User: The target is a helix-turn-helix DNA-binding domain protein from Ruthgordonvirinae.

Target sequence: MIETATLRIDYDEVRKAMKRNGIRSVQTLADDWIGVSLSTLNRQLCGREAPTHAVIAGLVSRLGIRYDRLLVLHDDAVPPASSKKTRTVAA

Starting binder: QSLYKRYRRKFARLFLRKSSDMFDELESIDPKDPKKKEKVFNKAVQENQEIYNEFKEEISELGDGELEKKIEKAYNSQIDLASAIFAEMLKKAA

Predicted starting complex, target first:
Amino acid sequence: MIETATLRIDYDEVRKAMKRNGIRSVQTLADDWIGVSLSTLNRQLCGREAPTHAVIAGLVSRLGIRYDRLLVLHDDAVPPASSKKTRTVAA
Amino acid sequence: QSLYKRYRRKFARLFLRKSSDMFDELESIDPKDPKKKEKVFNKAVQENQEIYNEFKEEISELGDGELEKKIEKAYNSQIDLASAIFAEMLKKAA
Repeated sequence: MIETATLRIDYDEVRKAMKRNGIRSVQTLADDWIGVSLSTLNRQLCGREAPTHAVIAGLVSRLGIRYDRLLVLHDDAVPPASSKKTRTVAA
Repeated sequence: QSLYKRYRRKFARLFLRKSSDMFDELESIDPKDPKKKEKVFNKAVQENQEIYNEFKEEISELGDGELEKKIEKAYNSQIDLASAIFAEMLKKAA
């Protein structure tokens, strides 16, 4: 039990900021606004990995997202409700 | 465990809010005045340190050394993140 407090990006806040800035796709956000690969940005937006400083700085300074709205605590013990309803239909 | 999540949440929300207010203030400062930006950032870090010291005293009264270590690690991580974001914003403000 070494590290338990981590921060993640609130993807909904990014979506709102994309709409405000006329950014139609995450590809455009990655290429033209942040300067990272689409794969890297997707992993950070979906919460699979901790966001890098460059991505956070770009989102705050280029898209105008407040730091305290962009970042949320990663709760290791409580999965998102939508992940509980994952539709892995075998039939 | 729930005690850790309670203190983590309280601590993180306060620090995130103060850091956000600091970054908003930094964006209003003339880009050609990096000394004023650094002064604002250093003052905000000092204020966060004072708040953390109050939390540390409160937590130490609980006698839970593991909780103290976890919160200290979270604090150090948040200061490191804020410092790195500050450095990136100085680069982009040019």

Model: All structures and binding outcomes here are computed predictions, untested by experiment.

User: The first trial changes binder Ser19, which rests against target Tyr67. Is p.Ser19Asn something I'd regret ordering, binding-wise?

Model: No, it improves predicted binding and becomes the running best. Asn19 still meets Tyr67. Binder Arg17 no longer sits near target Arg66, which may relieve charge repulsion, although binder Ile85 loses target Ile56.

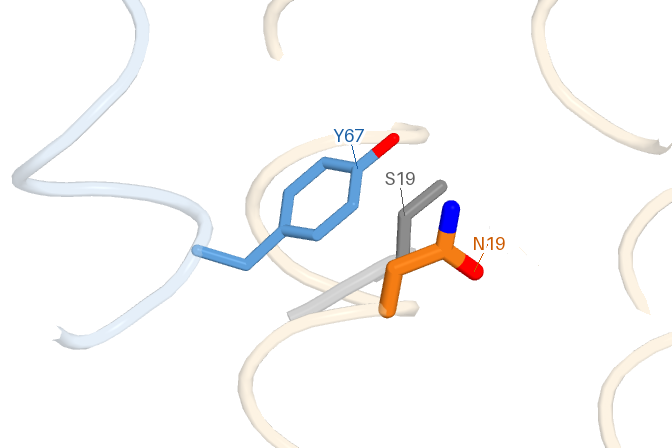
The p.Ser19Asn substitution beside target Tyr67, with the old side chain gray, the new one orange and target residues blue. Throughout, dashed lines are the polar contacts of just the one model drawn; the text follows the consensus of the predictions, so the two can differ.

User: Binder Lys70 grazes target Met1. Is binding preserved in the p.Lys70Tyr variant?

Model: No, predicted binding is reduced, so Lys70 stays. Tyr70 lies against target Ala5 and Leu73, but the pose shifts and binder Leu81 loses target Tyr67. Accommodating the ring may cost more than the new contacts repay.

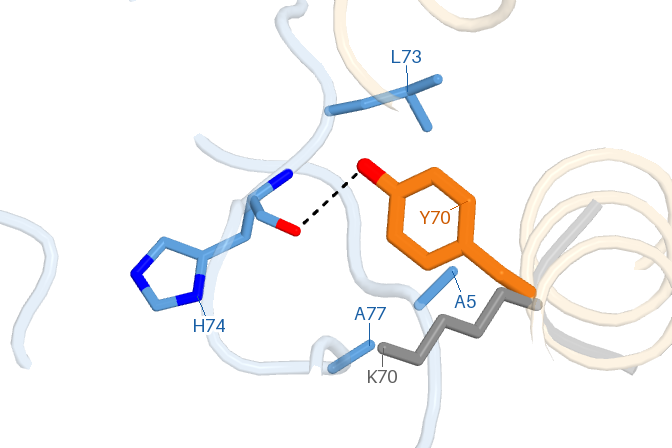
The p.Lys70Tyr substitution near target Ala5 and Leu73, with the old binder overlaid on the new pose.

User: Binder Tyr4 leans on target Met1. Is p.Tyr4Phe better, worse, or the same as the running best?

Model: Worse, by prediction. Phe4 has no stable target contact, suggesting that the tyrosine hydroxyl helps position the ring.

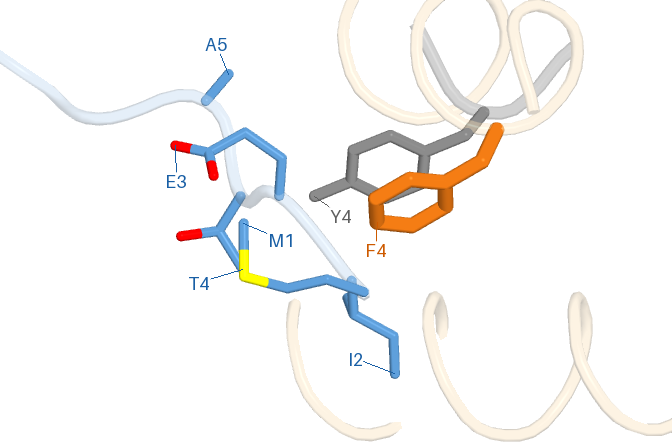
The p.Tyr4Phe substitution with target Met1 through Ala5.

User: Binder Asp21 lightly touches target Arg66. Would I regret ordering p.Asp21Glu?

Model: Probably; modelled binding gets worse. Glu21 makes no lasting contact, and binder Ser20 loses its hydrogen bond to Arg66. The charge is unchanged, so the extra length likely disturbs the local geometry.

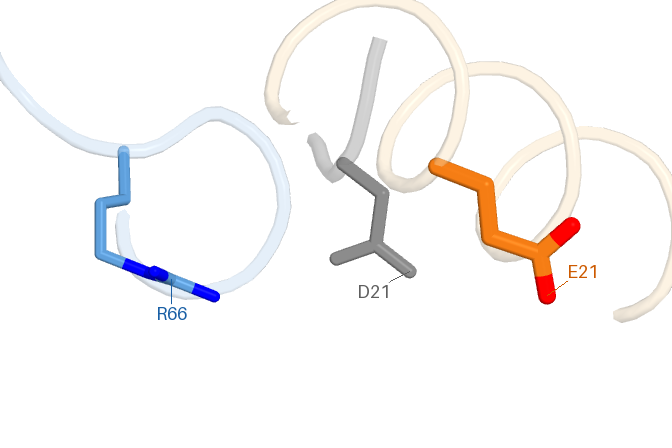
The p.Asp21Glu substitution beside target Arg66.

User: Binder Leu16 nestles against target Tyr67, Asp68 and Leu71. Binder Arg17 brushes target Asp68, and binder Ala84 skims target His53 and Ala57. Does p.Leu16Ala/p.Arg17Asn/p.Ala84Tyr preserve binding?

Model: No, predicted binding is greatly reduced. The binder cannot be placed reliably, leaving its new contacts unknown. Losing leucine's hydrophobic bulk is a plausible cause, but the trial cannot separate the three substitutions.

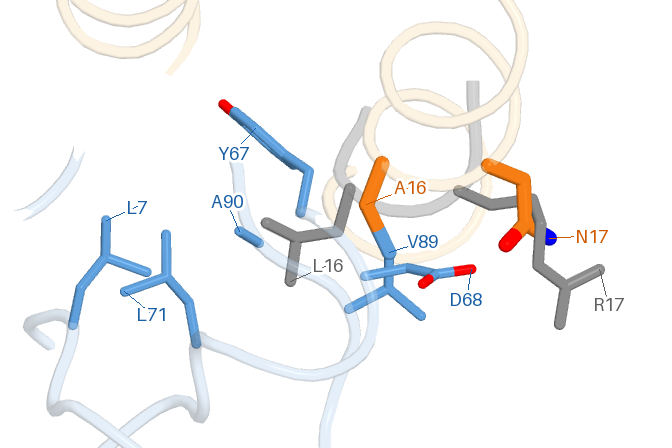
The p.Leu16Ala/p.Arg17Asn substitutions with target Leu7, Tyr67, Asp68 and Leu71.

User: Binder Gln1, at the chain's tip, has no consistent target contact. How does p.Gln1Trp compare with the running best?

Model: It is predicted to be far worse. Trp1 has no consistent contact either, so the contacts don't explain the drop.

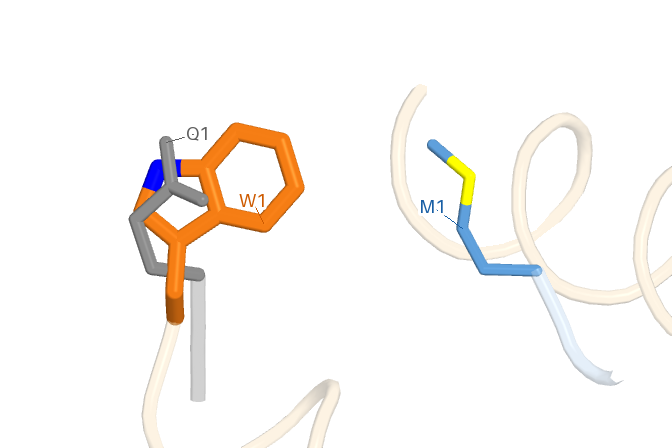
The p.Gln1Trp substitution with target Met1.

User: In the binder's third helix, Ile85 contacts target Ala57, Val60 and Tyr67. Binder Glu88 meets target Ser61 and forms a salt bridge with target Arg62. Would I regret p.Ile85Val/p.Glu88Phe?

Model: No, predicted binding improves, and both substitutions join the running best. The pose shifts, setting Val85 against target His53, Ile56 and Ala57, and Phe88 against target His53, Ala54 and Ala57. Binder Ser20 gains hydrogen bonds to the target backbone at Tyr67 and Asp68, while binder Lys5 loses its salt bridge to target Asp75 and binder Leu81 leaves Tyr67. A compact side chain beside an aromatic ring may suit this largely nonpolar patch, though neither can be credited alone.

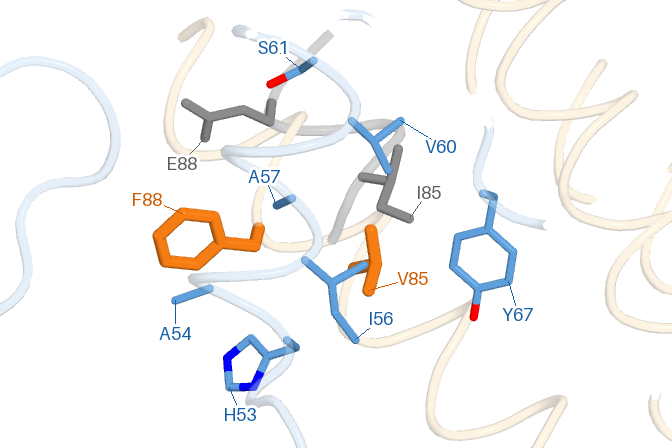
The p.Ile85Val/p.Glu88Phe substitutions with target His53, Ala54, Ile56, Ala57, Val60, Ser61 and Tyr67.

User: Binder Glu27 has no steady partner, binder Lys73 grazes target Met1, and binder Ala84 rests on target His53. Is binding preserved in p.Glu27Leu/p.Lys73Ala/p.Ala84Lys?

Model: Preserved and improved in the prediction, so all three carry forward. Leu27 reaches target Ser61, Ala73 brushes target Ile2, and Lys84 keeps His53. The added packing from Leu27 may help, but its share isn't isolated.

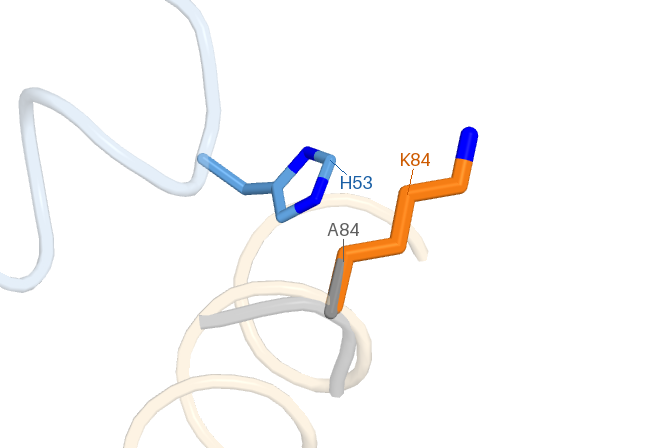
The p.Ala84Lys substitution beside target His53.

User: Binder Arg8 lies on target Ala5 and Leu73 and forms a salt bridge with target Asp75. Binder Arg17 skims target Asp68, and binder Lys70 now lacks a stable contact. Is p.Arg8Lys/p.Arg17Tyr/p.Lys70Glu better, worse, or the same?

Model: Worse, as computed. Tyr17 settles on target Asp68 and Glu70 on target Ile2, but Lys8 only grazes target Glu3. Losing Arg8's packing and salt bridge may outweigh those gains.

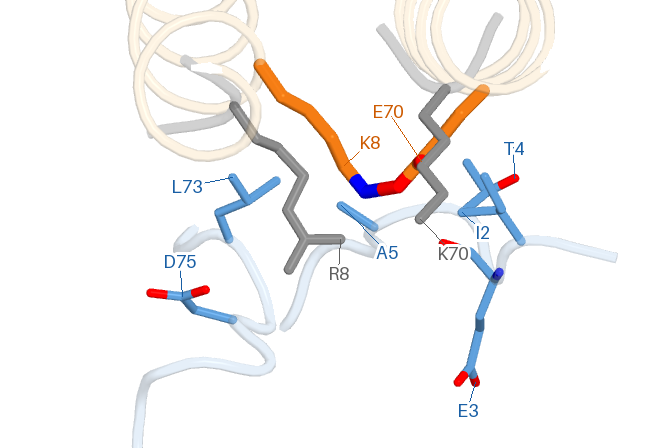
The p.Arg8Lys/p.Lys70Glu substitutions with target Ile2, Glu3, Ala5, Leu73 and Asp75.

User: Binder Arg17 just reaches target Asp68, while binder Ala74 has no regular partner. Would I regret ordering p.Arg17Lys/p.Ala74Leu?

Model: Not really; predicted binding is about unchanged, and the running best stands. Lys17 sits near the similarly charged target Arg66, and Leu74 brushes target Ala5 and Leu73. These effects may be small or may cancel.

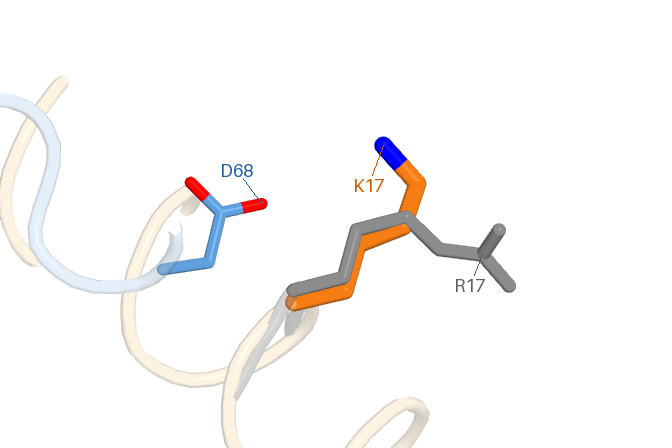
The p.Arg17Lys substitution beside target Asp68.

User: Binder Asp33 sits in a loop without steady target contact. Is binding preserved with p.Asp33Asn?

Model: Yes, predicted binding is essentially preserved, though the substitution isn't kept. Asn33 also stays clear of the target, so this charge probably matters little.

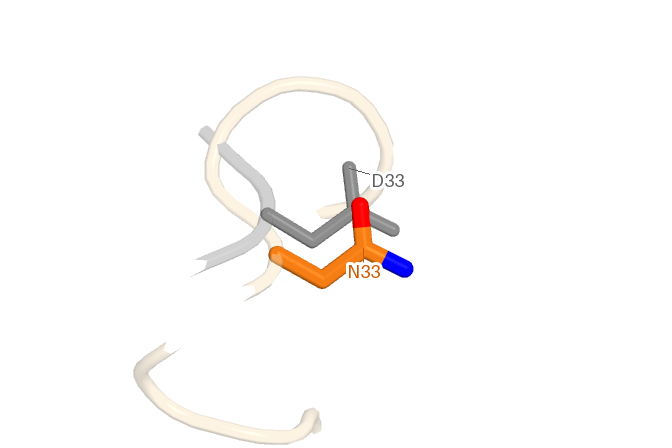
The p.Asp33Asn substitution, with no target residue close enough to draw.

User: Binder Gln78 and Ala82 lightly touch target Leu7 and Tyr67, respectively, and binder Phe88 covers target His53, Ala54 and Ala57. How does p.Gln78Asn/p.Ala82Ile/p.Phe88Tyr compare with the running best?

Model: Predicted binding is worse. Asn78 hydrogen-bonds to Tyr67, Ile82 presses against it, and Tyr88 keeps phenylalanine's partners. Binder Phe11 and Leu81 gain contacts, but binder Ala12 loses target Leu73 and binder Met89 loses target Ala57. Extra bulk near Tyr67 may unsettle the neighbouring packing.

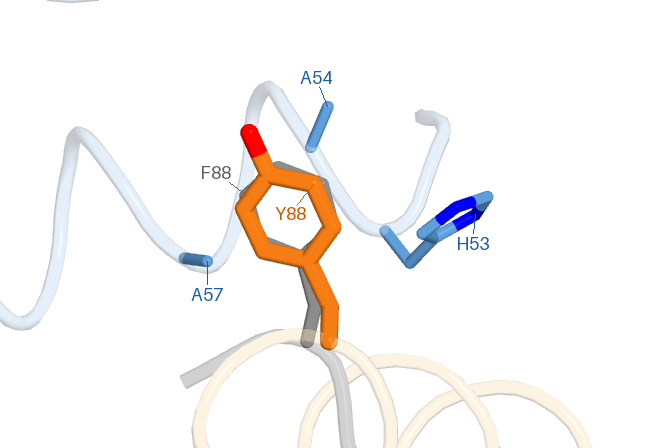
The p.Phe88Tyr substitution with target His53, Ala54 and Ala57.

User: Binder Leu16 contacts target Leu7, Tyr67, Asp68 and Leu71. Binder Glu66 has no stable partner, and binder Lys84 rests on target His53. Would I regret p.Leu16Val/p.Glu66Gln/p.Lys84Leu?

Model: Probably; computed binding gets far worse. Val16 no longer reaches Leu71, while Gln66 stays unengaged and Leu84 keeps His53. Shortening Leu16 is the likeliest cause, echoing the alanine trial, although both trials include other substitutions.

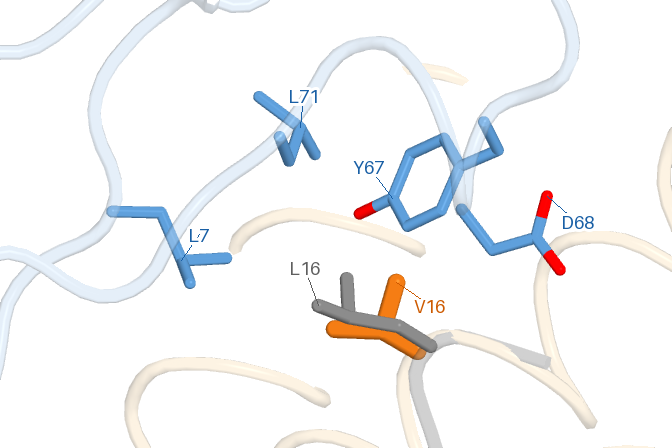
The p.Leu16Val substitution with target Leu7, Tyr67, Asp68 and Leu71.

User: Binder Lys70 makes no lasting target contact. Does p.Lys70Arg preserve binding?

Model: Yes, essentially, according to the prediction, and Lys70 stays. Arg70 keeps the charge and likewise finds no partner, which probably explains the tie.

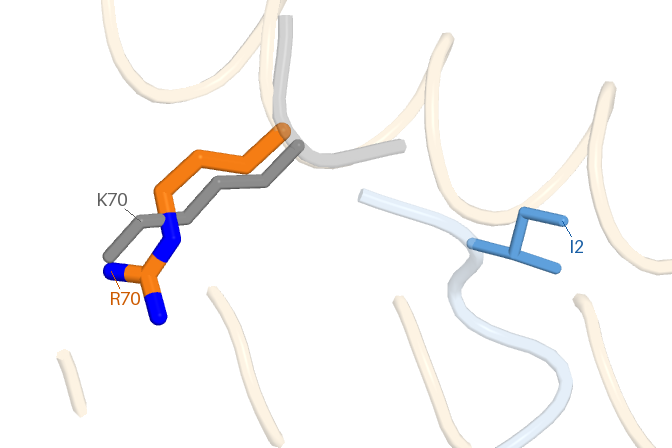
The p.Lys70Arg substitution with target Ile2.

User: With binder Lys70 unengaged and binder Phe88 on target His53, Ala54 and Ala57, is p.Lys70Glu/p.Phe88Tyr better, worse, or the same?

Model: About the same in predicted binding, so neither is adopted. Glu70 grazes target Met1 and Glu3, binder Ala73 gains contact with Glu3, and Tyr88 covers the same patch. Both substitutions seem tolerated, suggesting that their companions caused the earlier losses.

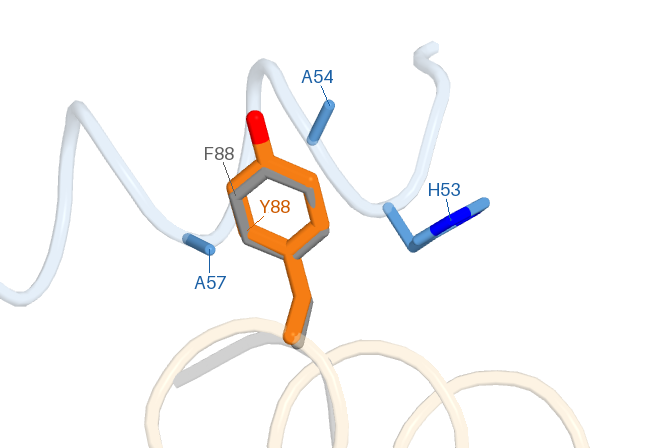
The p.Phe88Tyr substitution beside target His53, Ala54 and Ala57.

User: Binder Lys5 brushes target Asp75, and binder Leu16 sits among target Leu7, Tyr67, Asp68 and Leu71. Would I regret ordering p.Lys5Leu/p.Leu16Phe?

Model: Probably; binding is expected to worsen. Leu5 lies against Asp75 and Phe16 keeps leucine's partners, but binder Arg8 loses its salt bridge to Asp75 and binder Ala12 loses target Leu73. The larger ring may nudge the helix, or a nonpolar neighbour may disfavor the salt bridge.

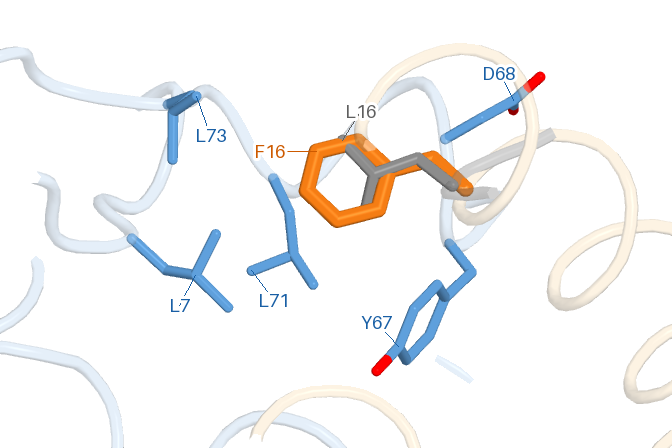
The p.Leu16Phe substitution with target Leu7, Tyr67, Asp68, Leu71 and Leu73.

User: Which design is best overall?

Model: The one carrying p.Ser19Asn/p.Glu27Leu/p.Lys73Ala/p.Ala84Lys/p.Ile85Val/p.Glu88Phe. Its predicted binding is far better than the starting binder's, and its interface is modelled confidently.

Final binder: QSLYKRYRRKFARLFLRKNSDMFDELLSIDPKDPKKKEKVFNKAVQENQEIYNEFKEEISELGDGELEKKIEAAYNSQIDLASKVFAFMLKKAA

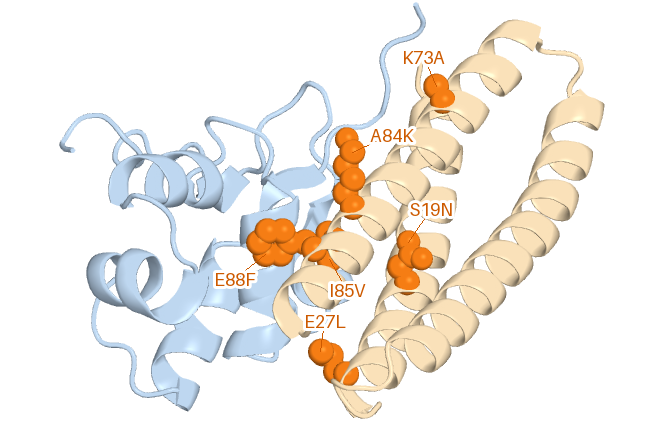
The final complex, with the target pale blue, the binder pale orange and side chains that differ from the start as orange spheres.

User: What does this target want from a binder?

Model: The predictions favor nonpolar packing from two helices, flanked by polar contacts. On the binder's first helix, they favor a medium-sized hydrophobic Leu16 reaching target Leu7, Tyr67 and Leu71, with binder Asn19 and Phe23 also against Tyr67. Small, polar binder Ser20 hydrogen-bonds to target Arg66 through Asp68, and acidic binder Asp21 and Asp24 pair with Arg66. Binder Arg8 pairs with target Asp75 and joins binder Ala12 on target Leu73.

On the third helix, they favor compact Val85 and an aromatic ring at position 88, supported by Leu81, Lys84 and Met89, over the target surface from His53 to Val60.

They disfavor variants that shrink or enlarge binder Leu16, replace Arg8 or add bulk at position 82, though that evidence comes from combined substitutions. The single binder substitutions they advise against are glutamate at 21, tyrosine at 70, phenylalanine at 4 and tryptophan at 1.